# Reading a nanobody interface on a MarR regulator

The nanobody covers a patch of helix, strand and loop on a MarR-family DNA-binding transcriptional regulator from Acetobacteraceae. A helix runs into a glycine-containing turn, beside strands and another helix that display histidine, proline and basic side chains.

Target: MVVHNGRNTRHDSPQSVALSLHAHAEAVAALHLTGLRRQFEAIRDIFGQDPPHRSREGLWVALEVLLAHLRGEQIAQRDLVVRANGLLSAPTLSRVVVALERQGLVTSKLAPGHARLKVLHPTKRALDILTARAEEAFGDFAKIMVSLEERLANKTEQPIEDGHPP

Starting nanobody: QVQLVESGGGLVQAGGSLRLSCAASGFTDDLYHMYWYRQAPGKEREWVAAINIYTDSTRYADSVKGRFTISRDNAKNTVYLQMNSLKPEDTAVYYCNVWIYIDDYTSDNYWGQGTQVTVSA

Backbone model:
Amino acid sequence: MVVHNGRNTRHDSPQSVALSLHAHAEAVAALHLTGLRRQFEAIRDIFGQDPPHRSREGLWVALEVLLAHLRGEQIAQRDLVVRANGLLSAPTLSRVVVALERQGLVTSKLAPGHARLKVLHPTKRALDILTARAEEAFGDFAKIMVSLEERLANKTEQPIEDGHPP
Amino acid sequence: QVQLVESGGGLVQAGGSLRLSCAASGFTDDLYHMYWYRQAPGKEREWVAAINIYTDSTRYADSVKGRFTISRDNAKNTVYLQMNSLKPEDTAVYYCNVWIYIDDYTSDNYWGQGTQVTVSA
């Protein structure tokens, strides 16, 4: 896809453009911070105070397996290689899966019929740890989206004259 | 202890229908999904459909969407696969599959023996 941008801004005021940019930037930063906090909490819940070197990759694998499970999808170790899209090698993913099995978070079994395909499933421990705060997490993300919507609705379209109508 | 028994396979002409059943026994209430898979001669076993035991939510492989329907009977621990508009490409052994939580740290995977479906041109 080729993206062309115009060199001219339209007739939006610089103040209106800046308000919109800042509102989006704030929401994006809040989403990132909320996500990072949730990741740190999950890693601590799974691995304790001294998480291993590949703990973020471990969390990513655990979440992929959990999400497939909740959706009723099959997921194999080679699907993780594809989803990693070159960011993690197959040997690294294999080691991460082994570590997750040792931590009691994932079980793998060879699929019958061809014996080279590892199918992955979460354990009950993984399900319990990773979903324990699901409603709170939804609430945190929802607040960020509502705040963005309120910020954008209030930009320049409502000049408020000291309003206390009653 | 855990037993899965498939039935309902057979020979059918293209365009026809079959209903497969999977009766499950020997489980606690620790199962979460029931699955159908199939394996054609010379091919890898492939996922066909899934049903979530708690929500009745269903999912299908693209090759069977609109033709196959998975359902279950809570009273009998039985899952069904209604197969309509069958094609020769649907010829396979069909397997029922579950994952069970063995304990907090381990899940395990169980398969039935399979039921043959043959679709003639």

Every structure here, and every gain, loss or tie, is a computational estimate rather than a measurement. Numbering is sequential along each chain, not an antibody scheme. Each trial mutates the incumbent, the best nanobody so far.

Trial 1. Problem: Trp99 in CDR3 lies against target Thr107, Lys109, Val119 and His121. Which way does W99R move binding? Solution: Predicted binding deteriorates sharply, and no reliable pose emerges. Arginine probably suffers both for losing the broad ring and for bringing positive charge near target Lys109.

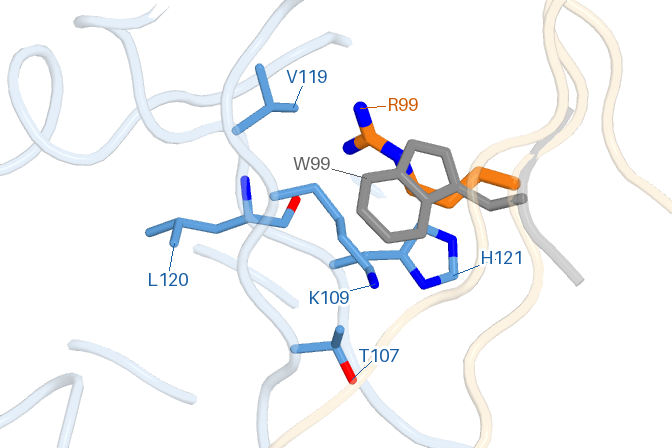
W99R overlaid on the earlier pose by target Thr107, Lys109, Val119 and His121, with the old side chain gray, the new orange and the target blue. Here and below, any dashes link polar atoms that lie close in one sampled model; a bond that most other predictions lack is treated as absent in the text.

Trial 2. Problem: Tyr35 in CDR1 grazes target Gly72 and Glu73. How would you characterise Y35R? Solution: Modelled binding is badly impaired, with no convincing placement. Despite the nearby glutamate, a long, charged side chain may be hard to accommodate against this turn.

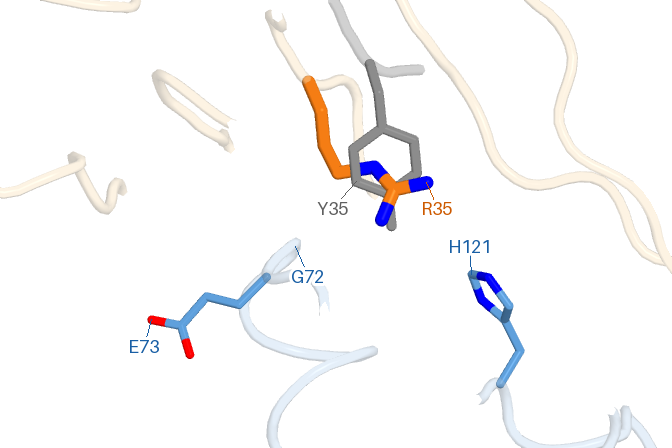
Y35R with target Gly72, Glu73 and His121.

Trial 3. Problem: In CDR3, Tyr101 hydrogen-bonds to target His69 and meets His121, Thr123 and Lys124, while Tyr105 rests on target Gly104 and Arg125. If the incumbent acquired Y101K/Y105E, where would binding go? Solution: Steeply downward, the prediction says, leaving the pose uncertain. Trading rings for charges plausibly costs packing, though neither mutation can be blamed individually.

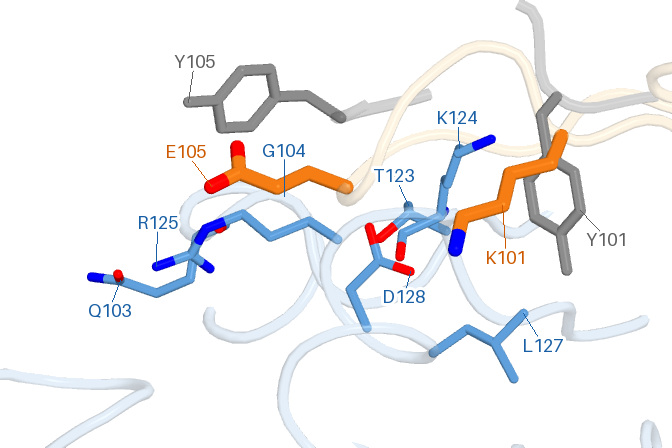
Y101K/Y105E overlaid on the earlier pose, near target Gly104, Thr123, Lys124 and Arg125.

Trial 4. Problem: Tyr35 skims the target's Gly72 turn, and CDR3's Thr106 brushes target Thr107 and Thr123. What is the net effect of Y35R/T106F? Solution: A large predicted loss, without a dependable pose. Y35R was damaging alone, so we learn only that phenylalanine does not rescue it.

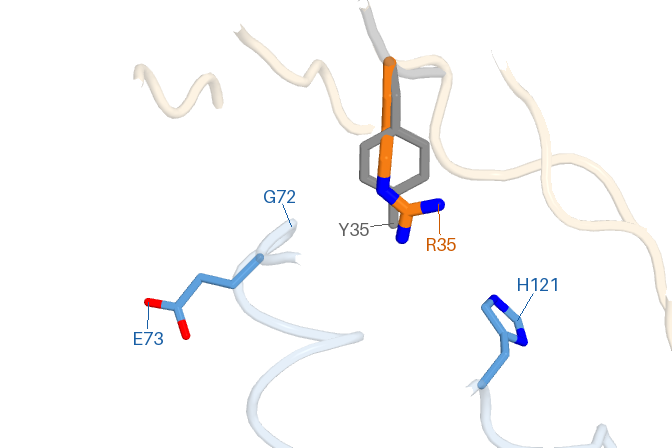
Y35R overlaid on the earlier pose, beside target Gly72, Glu73 and His121.

Trial 5. Problem: Asp30 in CDR1 just reaches target Lys124, and Ile100 in CDR3 has no lasting target contact. Would D30N/I100A make the complex more or less stable? Solution: More stable, by computation, and this becomes the incumbent. Neither new residue holds a steady contact, but the pose shifts. Binder Tyr101 gains a hydrogen bond to the target's Pro122 backbone and binder Tyr37 reaches target Pro112, while binder Glu44 loses its salt bridge to target Arg78. The benefit seems indirect and cannot be assigned to either mutation.

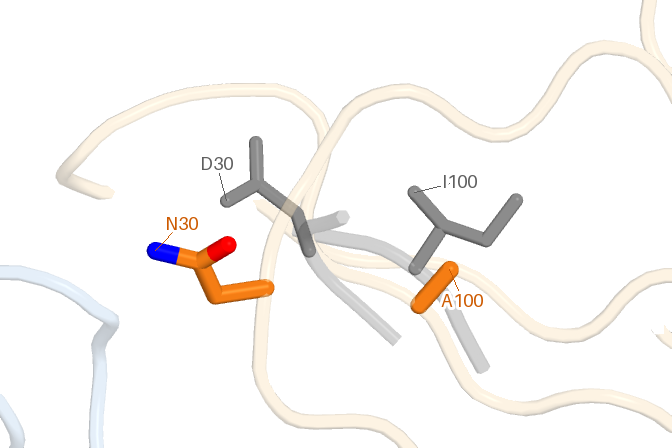
D30N/I100A with the old binder overlaid on the new pose and no target residue near enough to draw.

Trial 6. Problem: Asn52 in CDR2 hydrogen-bonds to the target's Leu70 backbone, and Trp99 now leans on target His69 and His121. Which way does N52F/W99T take binding? Solution: Computed binding falls heavily, and no trustworthy pose remains. Phenylalanine cannot make that side-chain hydrogen bond and threonine covers far less surface, so either could be responsible.

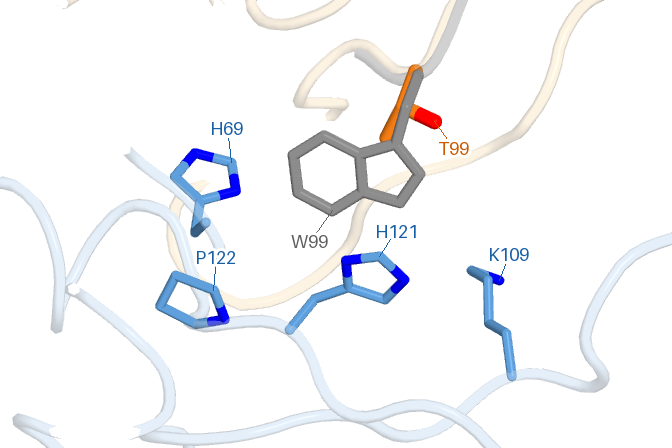
W99T overlaid on the earlier pose, with target His69, Lys109, His121 and Pro122.

Trial 7. Problem: Asn109 in CDR3 only grazes the target's Lys109. What is the outcome of N109G? Solution: Severely impaired binding is predicted, with no settled pose. So light a contact hardly explains this, though glycine may loosen the base of the loop.

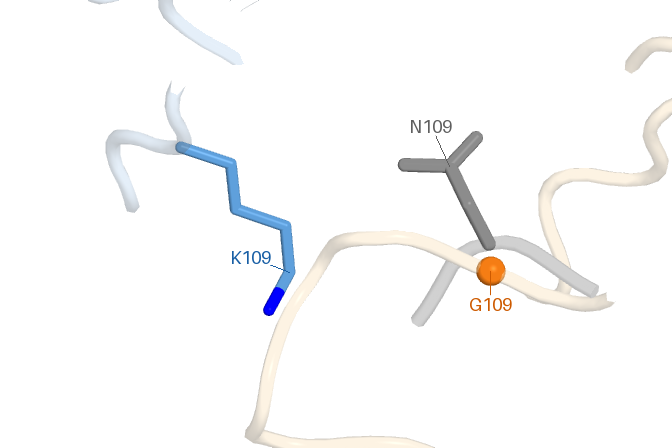
N109G overlaid on the earlier pose, beside target Lys109.

Trial 8. Problem: Asp103 in CDR3 sits at the fringe of target Lys124. Suppose the incumbent took D103R: where would binding go? Solution: Far downward, in the model, which finds no firm placement. The reversed charge is probably unwelcome near target Lys124 and Arg125.

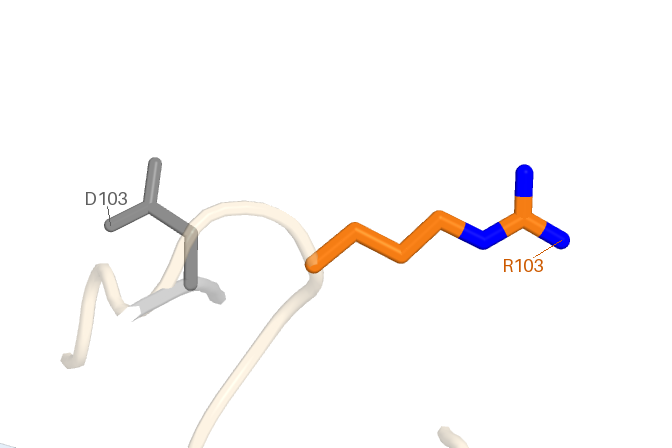
D103R, with no target residue near enough to draw.

Trial 9. Problem: Ser57 in CDR2 makes no consistent target contact. What is the net effect of S57A? Solution: Essentially none is predicted, so the incumbent stays. Alanine brushes target Arg71, apparently too lightly to matter.

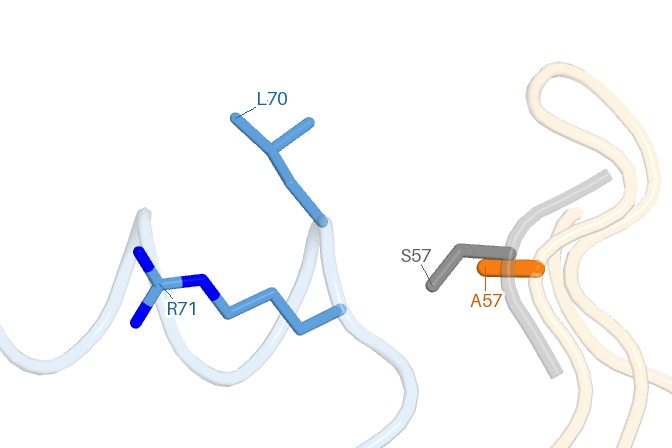
S57A with target Leu70 and Arg71.

Trial 10. Problem: Binder Asn109 still has only glancing contact with target Lys109. Does N109Y stabilise or destabilise the complex? Solution: The modelled complex is more stable, and Tyr109 is carried forward. It packs against target Pro112 and His121 and hydrogen-bonds to the histidine. A ring with a polar tip seems to fill space that asparagine left open, even though binder Arg59 loses its salt bridge to target Glu73.

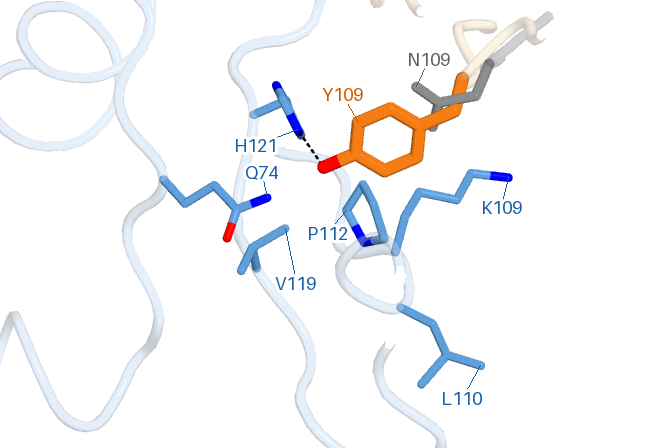
N109Y among target Lys109, Pro112, Val119 and His121.

Trial 11. Problem: Tyr35 now hydrogen-bonds to the target's Gly72 backbone. Tyr101 bonds to the target's Pro122 backbone and nestles among His69, Thr123, Lys124 and Leu127. Which way does Y35A/Y101H move binding? Solution: There is no clear predicted change, and the incumbent stands. Ala35 loses contact, while His101 keeps target Thr123 and Lys124. New interactions may compensate: binder Asp29 forms a salt bridge with target Lys124, and binder His33 hydrogen-bonds to target His69.

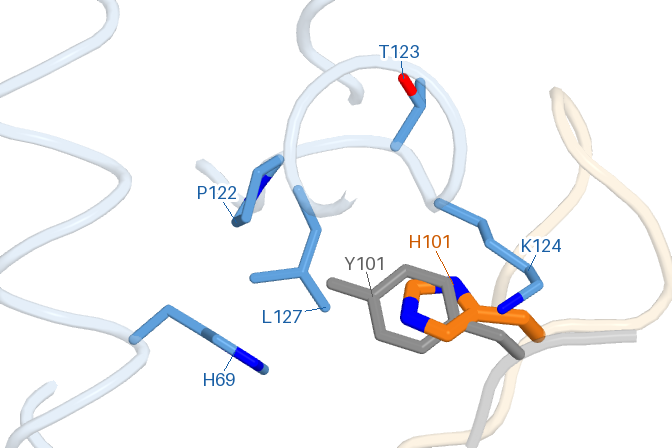
Y101H with target His69, Pro122, Thr123, Lys124 and Leu127.

Trial 12. Problem: Asp56 in CDR2 has no persistent target partner. How does D56G fare? Solution: Predicted binding is about unchanged, and the mutation is not kept. Glycine also stays clear of the target, suggesting that little depends on this side chain.

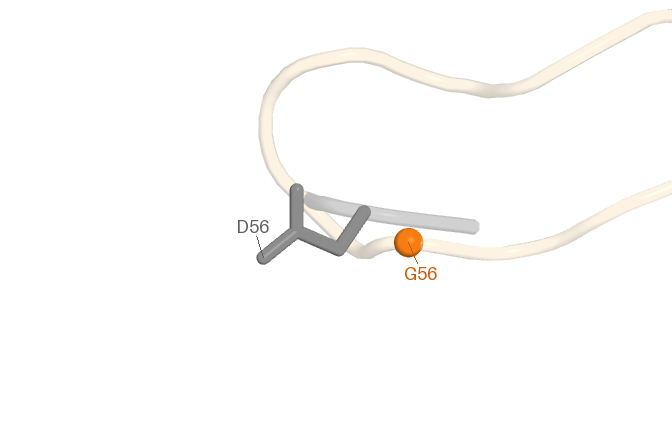
D56G, with no target residue within drawing range.

Trial 13. Problem: Tyr101 lies along target Pro122 to Lys124, and Tyr109 against target Pro112 and His121, each making a hydrogen bond. Where would Y101L/Y109W send binding? Solution: Sharply downward, by prediction, with no credible pose. Both hydroxyls disappear, leucine lacks a flat ring and tryptophan may be too bulky, but the pair does not separate these explanations.

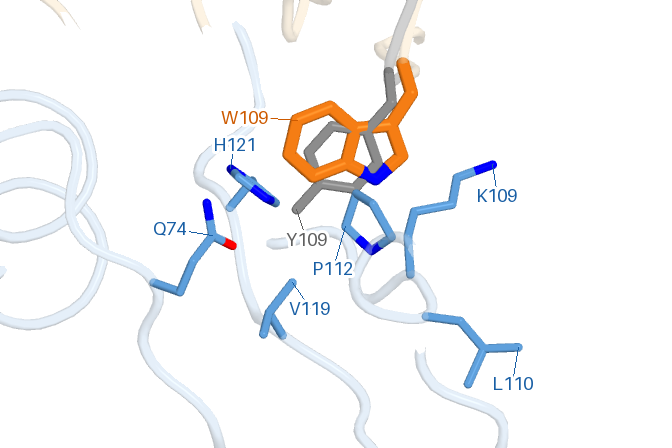
Y109W among target Lys109, Pro112, Val119 and His121.

Trial 14. Problem: Ser107 in CDR3 now lightly touches target Thr107 and Lys109. What is the net effect of S107G? Solution: A predicted gain, making this the incumbent. Glycine merely skims target Lys109, so contacts do not explain the result. Its backbone freedom may help the loop settle.

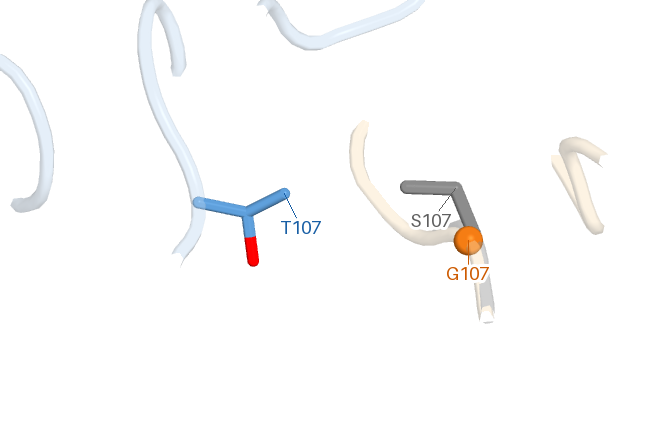
S107G beside target Thr107.

Trial 15. Problem: Tyr109 packs against target Lys109, Pro112 and His121, hydrogen-bonding to the histidine. Is the complex more or less stable with Y109M? Solution: Less stable in the model, so tyrosine stays. Methionine retains only target Pro112, and binder Tyr37 loses its hydrogen bond to target Gln74. A flexible, nonpolar chain apparently cannot replace the ring and hydroxyl.

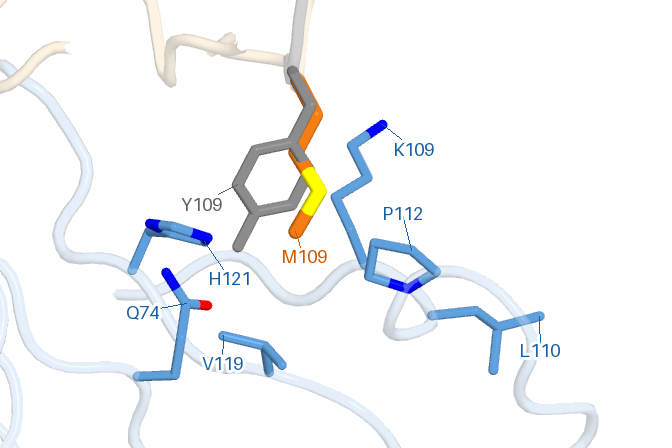
Y109M among target Lys109, Pro112, Val119 and His121.

The best design overall carries D30N/I100A/S107G/N109Y. It is predicted to bind far better than the starting nanobody, with a confidently modelled interface.

Final nanobody: QVQLVESGGGLVQAGGSLRLSCAASGFTDNLYHMYWYRQAPGKEREWVAAINIYTDSTRYADSVKGRFTISRDNAKNTVYLQMNSLKPEDTAVYYCNVWAYIDDYTGDYYWGQGTQVTVSA

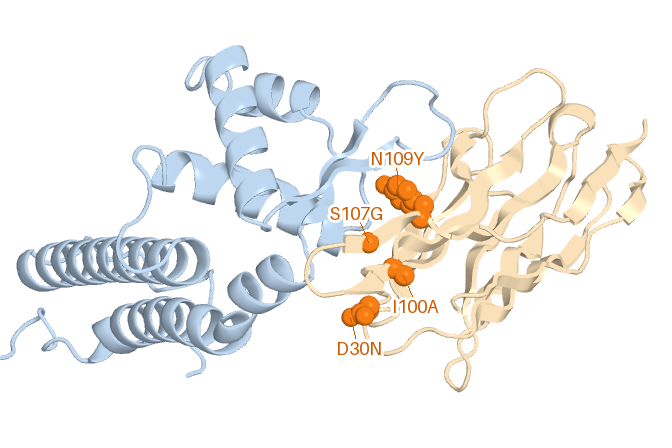
The final complex, with the target pale blue, the binder pale orange and the side chains that differ from the start as orange spheres.

What does this target want? The predictions favor aromatic side chains in CDR3: Trp99 over target Thr107, Lys109 and His121, Tyr109 against target Pro112 and His121, and Tyr101 along target Pro122 to Lys124. Histidine at binder position 101 is tolerated, at least alongside Y35A. Binder Tyr105 rests on target Arg125, and binder Asp108 pairs with target Lys109. Around the target's Gly72 turn, binder His33, Tyr35, Tyr37 and Arg59 supply hydrogen bonds, although Tyr35 appears replaceable in that same double mutant.

The predictions also favor glycine at binder position 107 and Asn30 together with Ala100, while the changes at 56 and 57 make little difference. They argue against arginine at binder positions 35, 99 and 103, glycine or methionine at 109, and paired mutations that strip the ring from 99 or 101.